Target, a thioesterase from Oceanospirillaceae: MSENLTVKAGRFVSVLPHCRLLNMSVDHAEGQSVIMRLPYSEAIIGNPENGVIAGGSITTLMDTACGTAAFVGLPGNELCPTLDLRVDYFKSAQPGKDLVAKADIIRITNSVVFTRAEVYQEHGDEKDVVATCAGNFMRIGMQINGRPV

Starting minibinder, 92 residues: GKRREKSLLFLIKNFGGADDKYNKALANGNKPVRVRLKYPVFFFSILLLPFDDDYDDDDDEFYNDIKKSAKKIYDKLDDKDVKKFFEKYLPS

The site combines an exposed target strand, L83 to Y89, with a neighboring surface of helices and loops that includes H18, D63, F71 and P81. The binder pairs its own strand with the first and lays helices across the second. All structures and outcomes here are computed from a structural model, so they are plausible but untested. Each variant alters the working design, the best so far, and its changes are kept only if they are favored.

## Variant 1

What happens with F to V at position 42 and I to W at position 46?

Prediction: The pair is disfavored by the calculation. In the binder's third helix, V42 loses the ring's contacts with target F12, L16, G67 and F137, while W46 adds target L16, L79 and C80. The added bulk probably fails to replace the ring, though neither change is tested alone.

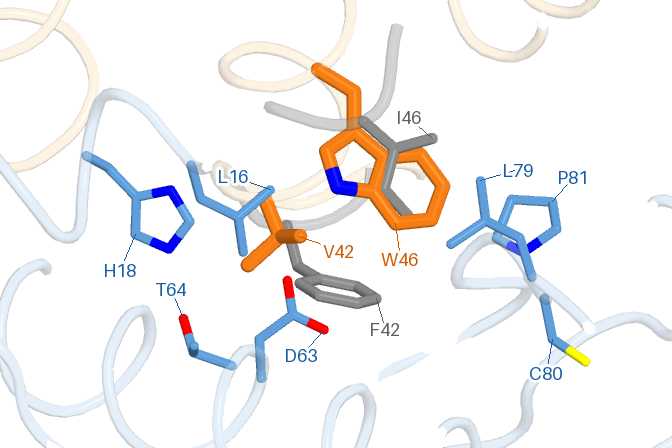
F to V at position 42 and I to W at position 46, with old side chains gray, new ones orange, and target residues, including L16, D63 and P81, blue. The close-ups each come from a single predicted structure, whose polar contacts are dashed; only those that persist from model to model count as bonds in the text.

## Variant 2

What about Y to N at position 55 with I to L at position 73?

Prediction: Modelled binding is about the same. Binder loop residue 55 lets go of target V15, and residue 73, in the fourth helix, keeps target P81 but loses L79 and I140. These hydrophobic contacts appear dispensable.

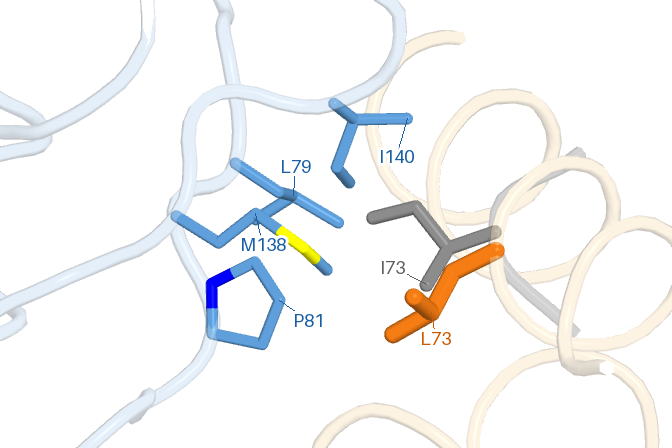
I to L at position 73, near target L79, P81 and I140.

## Variant 3

How does I to V at position 73 fare?

Prediction: The calculation is indifferent. The shorter valine also holds target P81 while giving up L79 and I140, suggesting that several aliphatic shapes fit here.

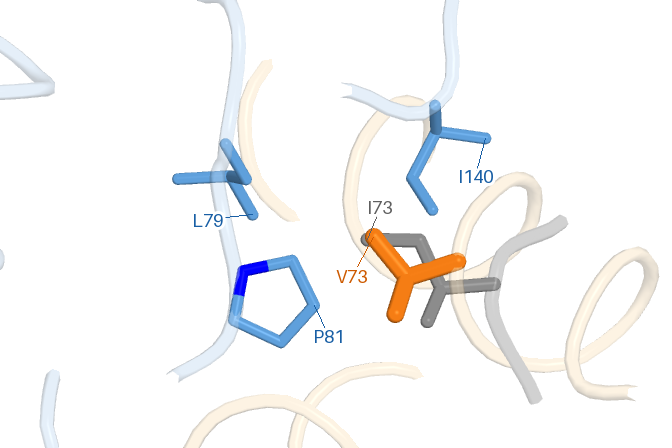
I to V at position 73, beside target L79, P81 and I140.

## Variant 4

What does I to F at position 12 do?

Prediction: Binding is expected to stay much as it is. Either side chain reaches from the binder's first helix to target L22, so the ring finds no new partner.

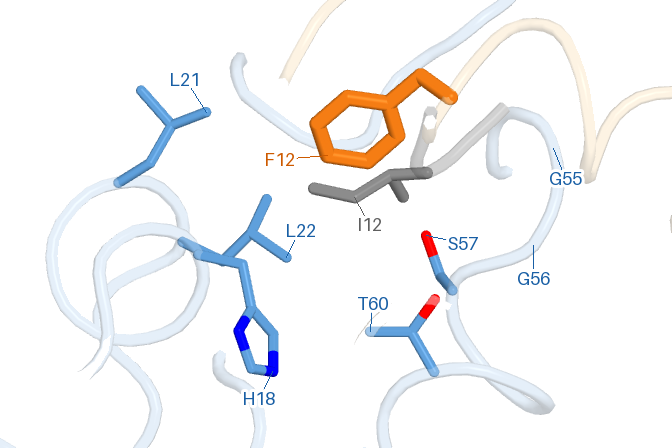
I to F at position 12, near target H18, L22 and T60.

## Variant 5

What follows from F to D at position 42?

Prediction: This change is predicted to impair binding. The backbone hydrogen bond to target D63 survives, but packing against target F12, L16, G67 and F137 disappears. Aspartate also puts a negative charge beside D63, so repulsion probably compounds the lost hydrophobic burial.

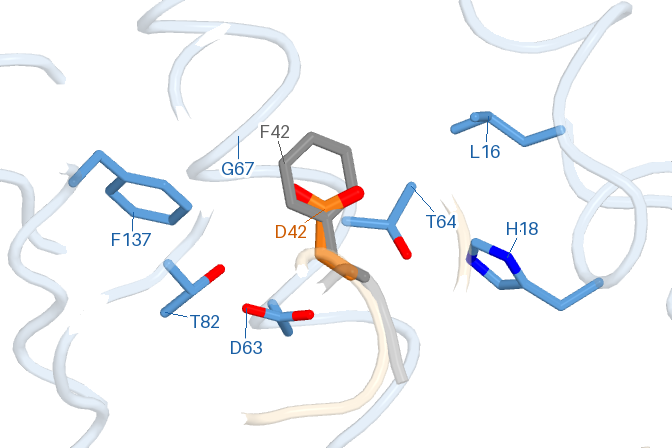
F to D at position 42, among target L16, D63, T64 and F137.

## Variant 6

Does L to F at position 48 matter?

Prediction: Computed binding hardly moves. Both side chains only graze target P17 from the binder's third helix, apparently leaving a ring little surface to cover.

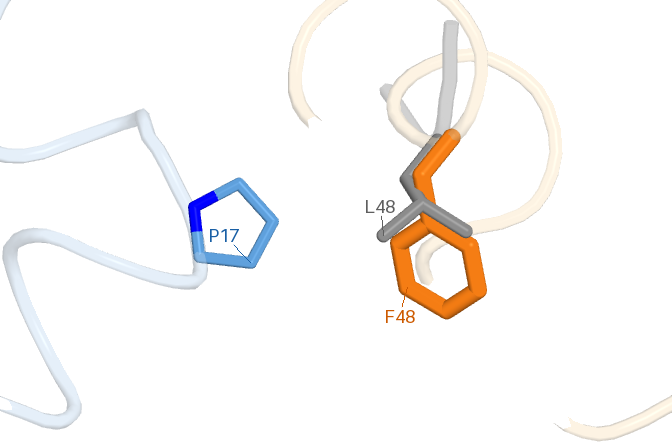
L to F at position 48, beside target P17.

## Variant 7

What about L to I at position 49 with I to Y at position 66?

Prediction: The calculation disfavors this variant. Binder residue 49 shifts from target P17 to V15 and L16. In the fourth helix, Y66 trades target F71 and N77 for M142, and binder F62 loses target R11 and F12. The bulky tyrosine may displace this helix, but either change could be responsible.

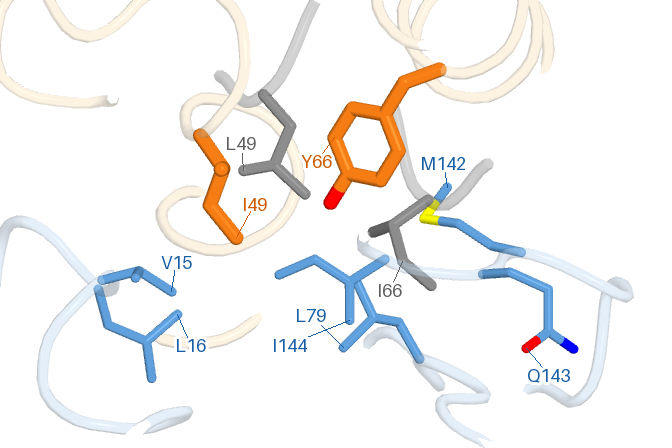
L to I at position 49 and I to Y at position 66, near target V15, L16, L79 and M142, with the old binder overlaid on the new pose.

## Variant 8

How does F to Y at position 62 fare?

Prediction: It is neutral in the calculation. The ring still lies against target R11 and F12, exchanging K8, F71 and N77 for V15. This patch seems to accept either aromatic residue.

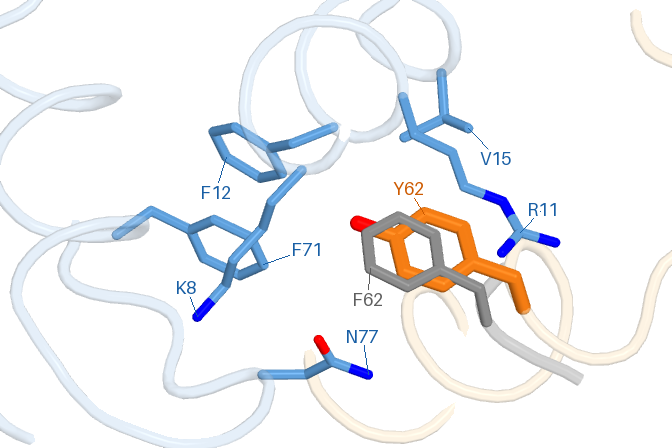
F to Y at position 62, near target R11, F12, V15 and F71.

## Variant 9

What does K to L at position 13 do?

Prediction: Little difference in binding is expected. From the first helix, lysine skims target A43 and I45, and leucine skims A43, I44 and A54, probably too lightly for hydrophobicity to pay.

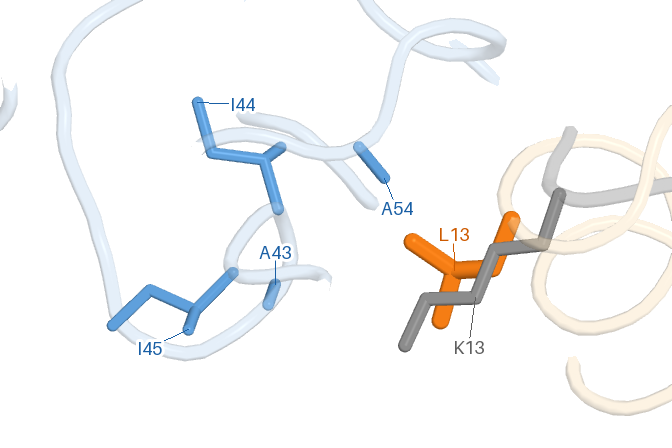
K to L at position 13, near target A43, I44, I45 and A54.

## Variant 10

What follows from L to V at position 26?

Prediction: Valine is predicted to improve binding and joins the working design. This second-helix residue moves its contact from target K91 to S92. A compact side chain may sit more easily against the loop just beyond the target strand.

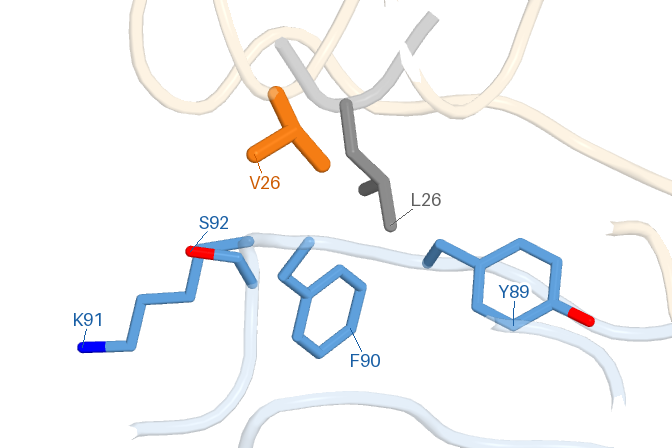
L to V at position 26, beside target Y89 to S92.

## Variant 11

Does A to V at position 18 matter?

Prediction: The variant comes out level with the working design. Alanine, in the second helix, only brushes target A54 to G56, whereas valine rests against target G55 and Y89. The closer contact brings no evident benefit.

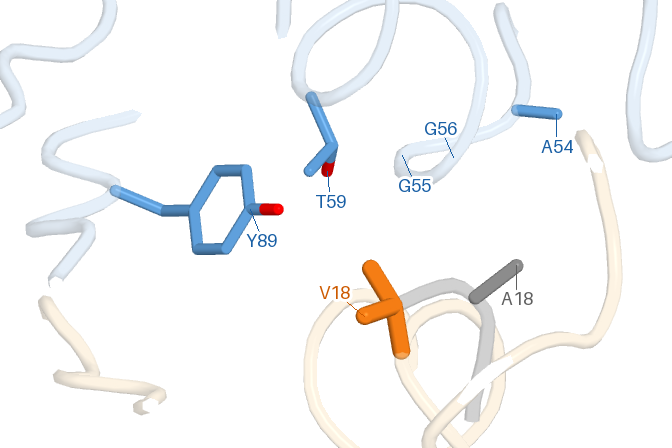
A to V at position 18, near target G55 and Y89.

## Variant 12

What happens with G to Q at position 16?

Prediction: Modelled binding is essentially unchanged. The loop glycine makes backbone hydrogen bonds to target T59 and Y89, while glutamine has no lasting contact, so those bonds seem to contribute little.

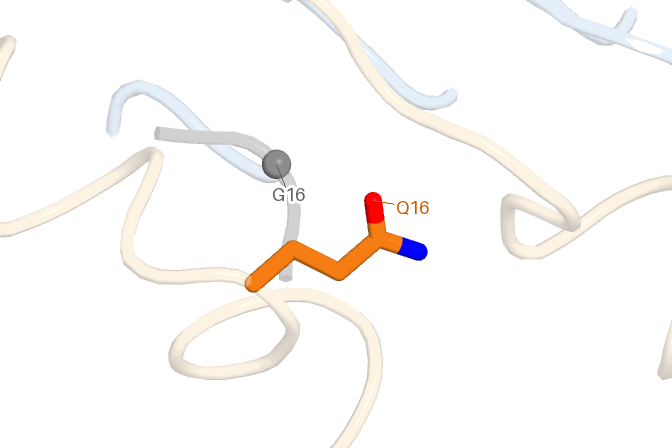
G to Q at position 16, with the old binder overlaid on the new pose and no target residue close enough to draw.

## Variant 13

How does L to F at position 90 fare?

Prediction: It is favored by the calculation and is kept. Neither side chain, in a loop near the binder's end, consistently touches the target. Elsewhere, binder R36 gains packing against target D84 and binder Y55 leaves target R20, but the contacts do not explain the result.

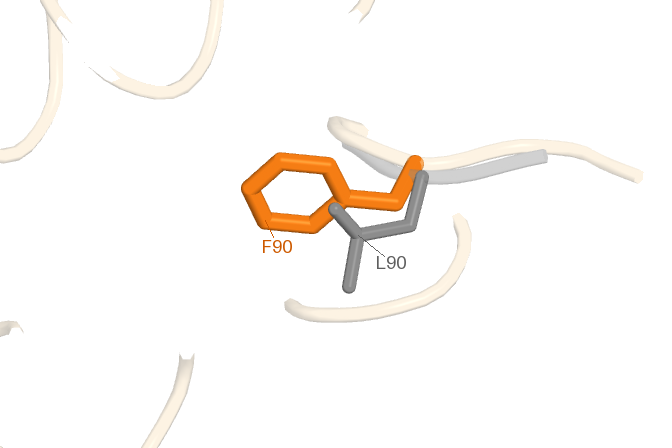
L to F at position 90, with no target residue close enough to draw.

## Variant 14

What about L to I at position 37 with K to E at position 72?

Prediction: Together they are predicted to improve binding, and both enter the working design. Binder strand residue 37 keeps its backbone hydrogen bond to target L85 but loses packing against T59 and L85. In the fourth helix, E72 meets target I140, where lysine has no stable contact. Isoleucine's preference for strands may help, but the credit cannot be assigned.

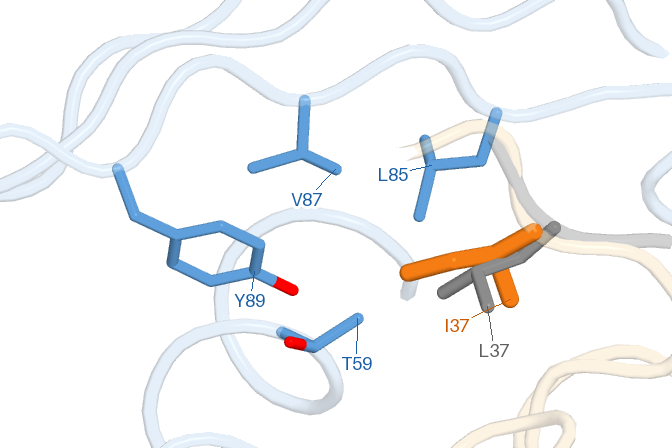
L to I at position 37, near target T59, L85 and V87.

## Variant 15

What does P to K at position 40 do?

Prediction: Lysine is predicted to impair binding severely. Proline, just before the third helix, nestles against target D63 and T82, while lysine only grazes L83 and D84. Binder V26 and V33 also lose packing against target Y89, suggesting that the rigid proline positions more than its own loop.

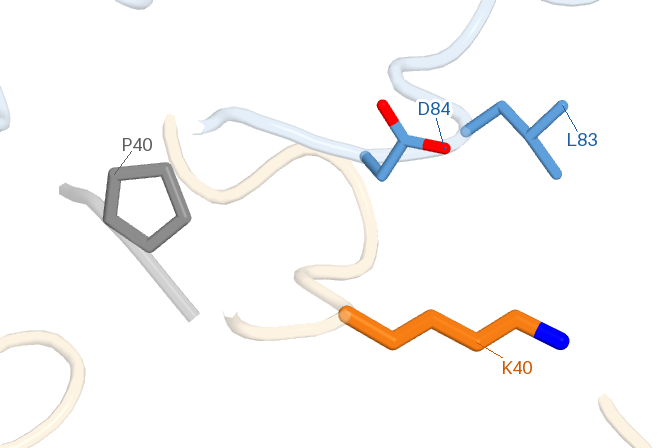
P to K at position 40, near target L83 and D84, with the old binder overlaid on the new pose.

## Variant 16

What follows from R to G at position 34 with I to V at position 73?

Prediction: The calculation disfavors the combination. G34 loses the salt bridge to target D88, and V73 loses target L79. Since V73 alone is neutral in an earlier working design, glycine is the likelier cause, removing a charge pair and perhaps loosening the binder strand.

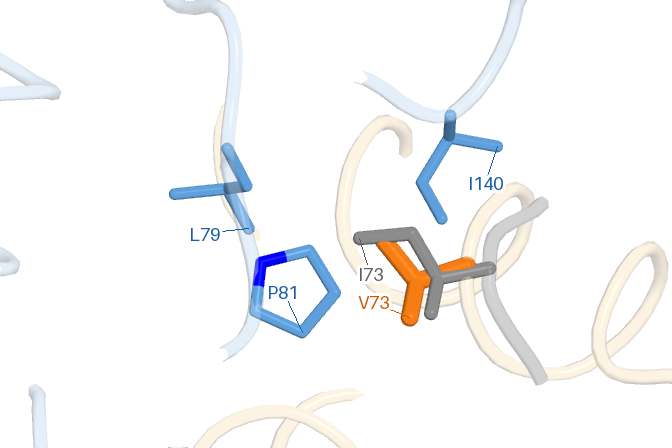
I to V at position 73, near target L79, P81 and I140.

## Variant 17

What happens with A to L at position 25 and I to M at position 66?

Prediction: These changes are predicted to impair binding. L25 newly reaches target Y89, F90 and K91, and M66 adds target F12, but binder V26 loses target Y89 and K91. Leucine may crowd its neighbor, although methionine could also be responsible.

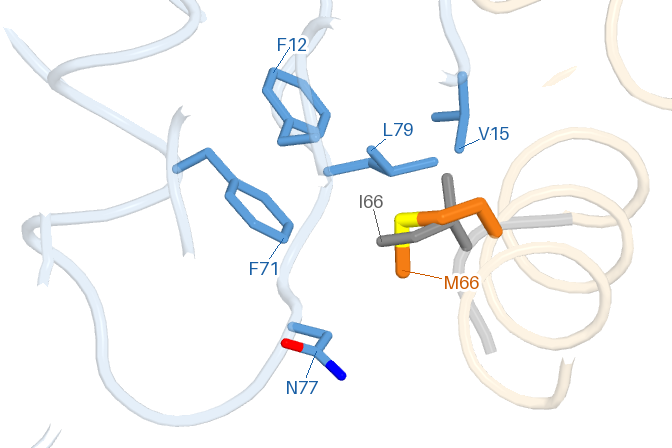
I to M at position 66, among target F12, F71, N77 and L79.

## Variant 18

How does V to F at position 26 fare?

Prediction: Phenylalanine is disfavored by the calculation. It keeps valine's contacts with target Y89, K91 and S92 and adds F90, which binder P32 then loses. Valine outperforms both leucine and phenylalanine, so space here is probably limited.

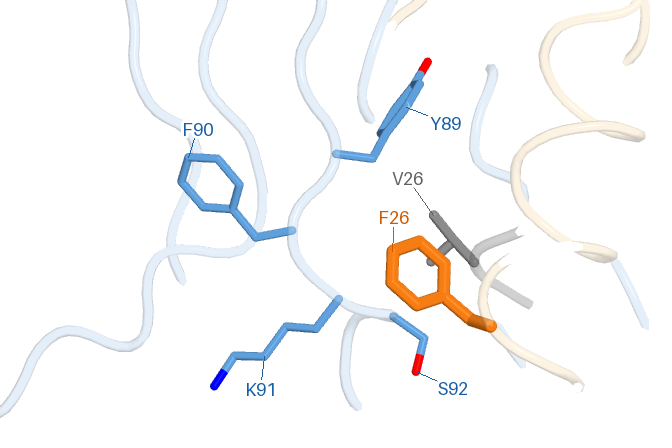
V to F at position 26, beside target Y89 to S92.

## What the target wants

The best design combines L to V at position 26, L to I at position 37, K to E at position 72 and L to F at position 90. It is predicted to bind far better than the start, with a confidently modelled interface.

Final sequence: GKRREKSLLFLIKNFGGADDKYNKAVANGNKPVRVRIKYPVFFFSILLLPFDDDYDDDDDEFYNDIKKSAKEIYDKLDDKDVKKFFEKYFPS

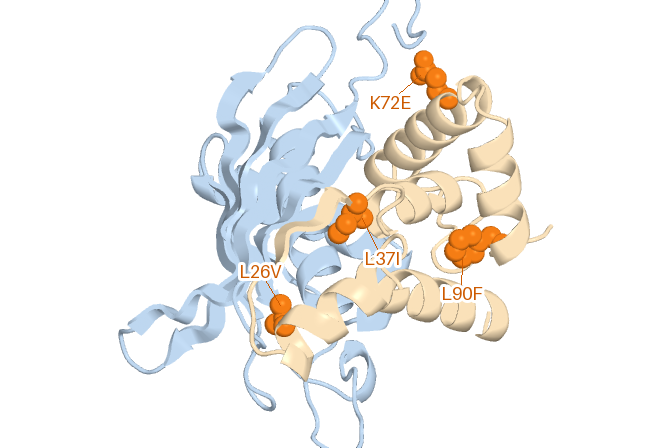
The final complex, with the target pale blue, the binder pale orange and the changed side chains as orange spheres.

The predictions favor a binder strand whose residues 33, 35 and 37 pair with the backbone of target Y89, V87 and L85, while R34 and R36 form salt bridges to target D88 and D84. They favor proline at binder position 40, phenylalanine at 42 reaching target F12, L16 and F137, and a compact valine at 26. Along the fourth helix, position 62 accepts phenylalanine or tyrosine and 73 accepts several aliphatic residues. Isoleucine remains the safest choice at 66, though its replacements appear only in paired changes.

The calculation argues against an acidic residue at 42, lysine at 40, extra bulk around 26 and, less certainly, glycine at 34. Added contacts alone do not reliably improve predicted binding, and a change away from the interface, as at binder position 90, can still be favored.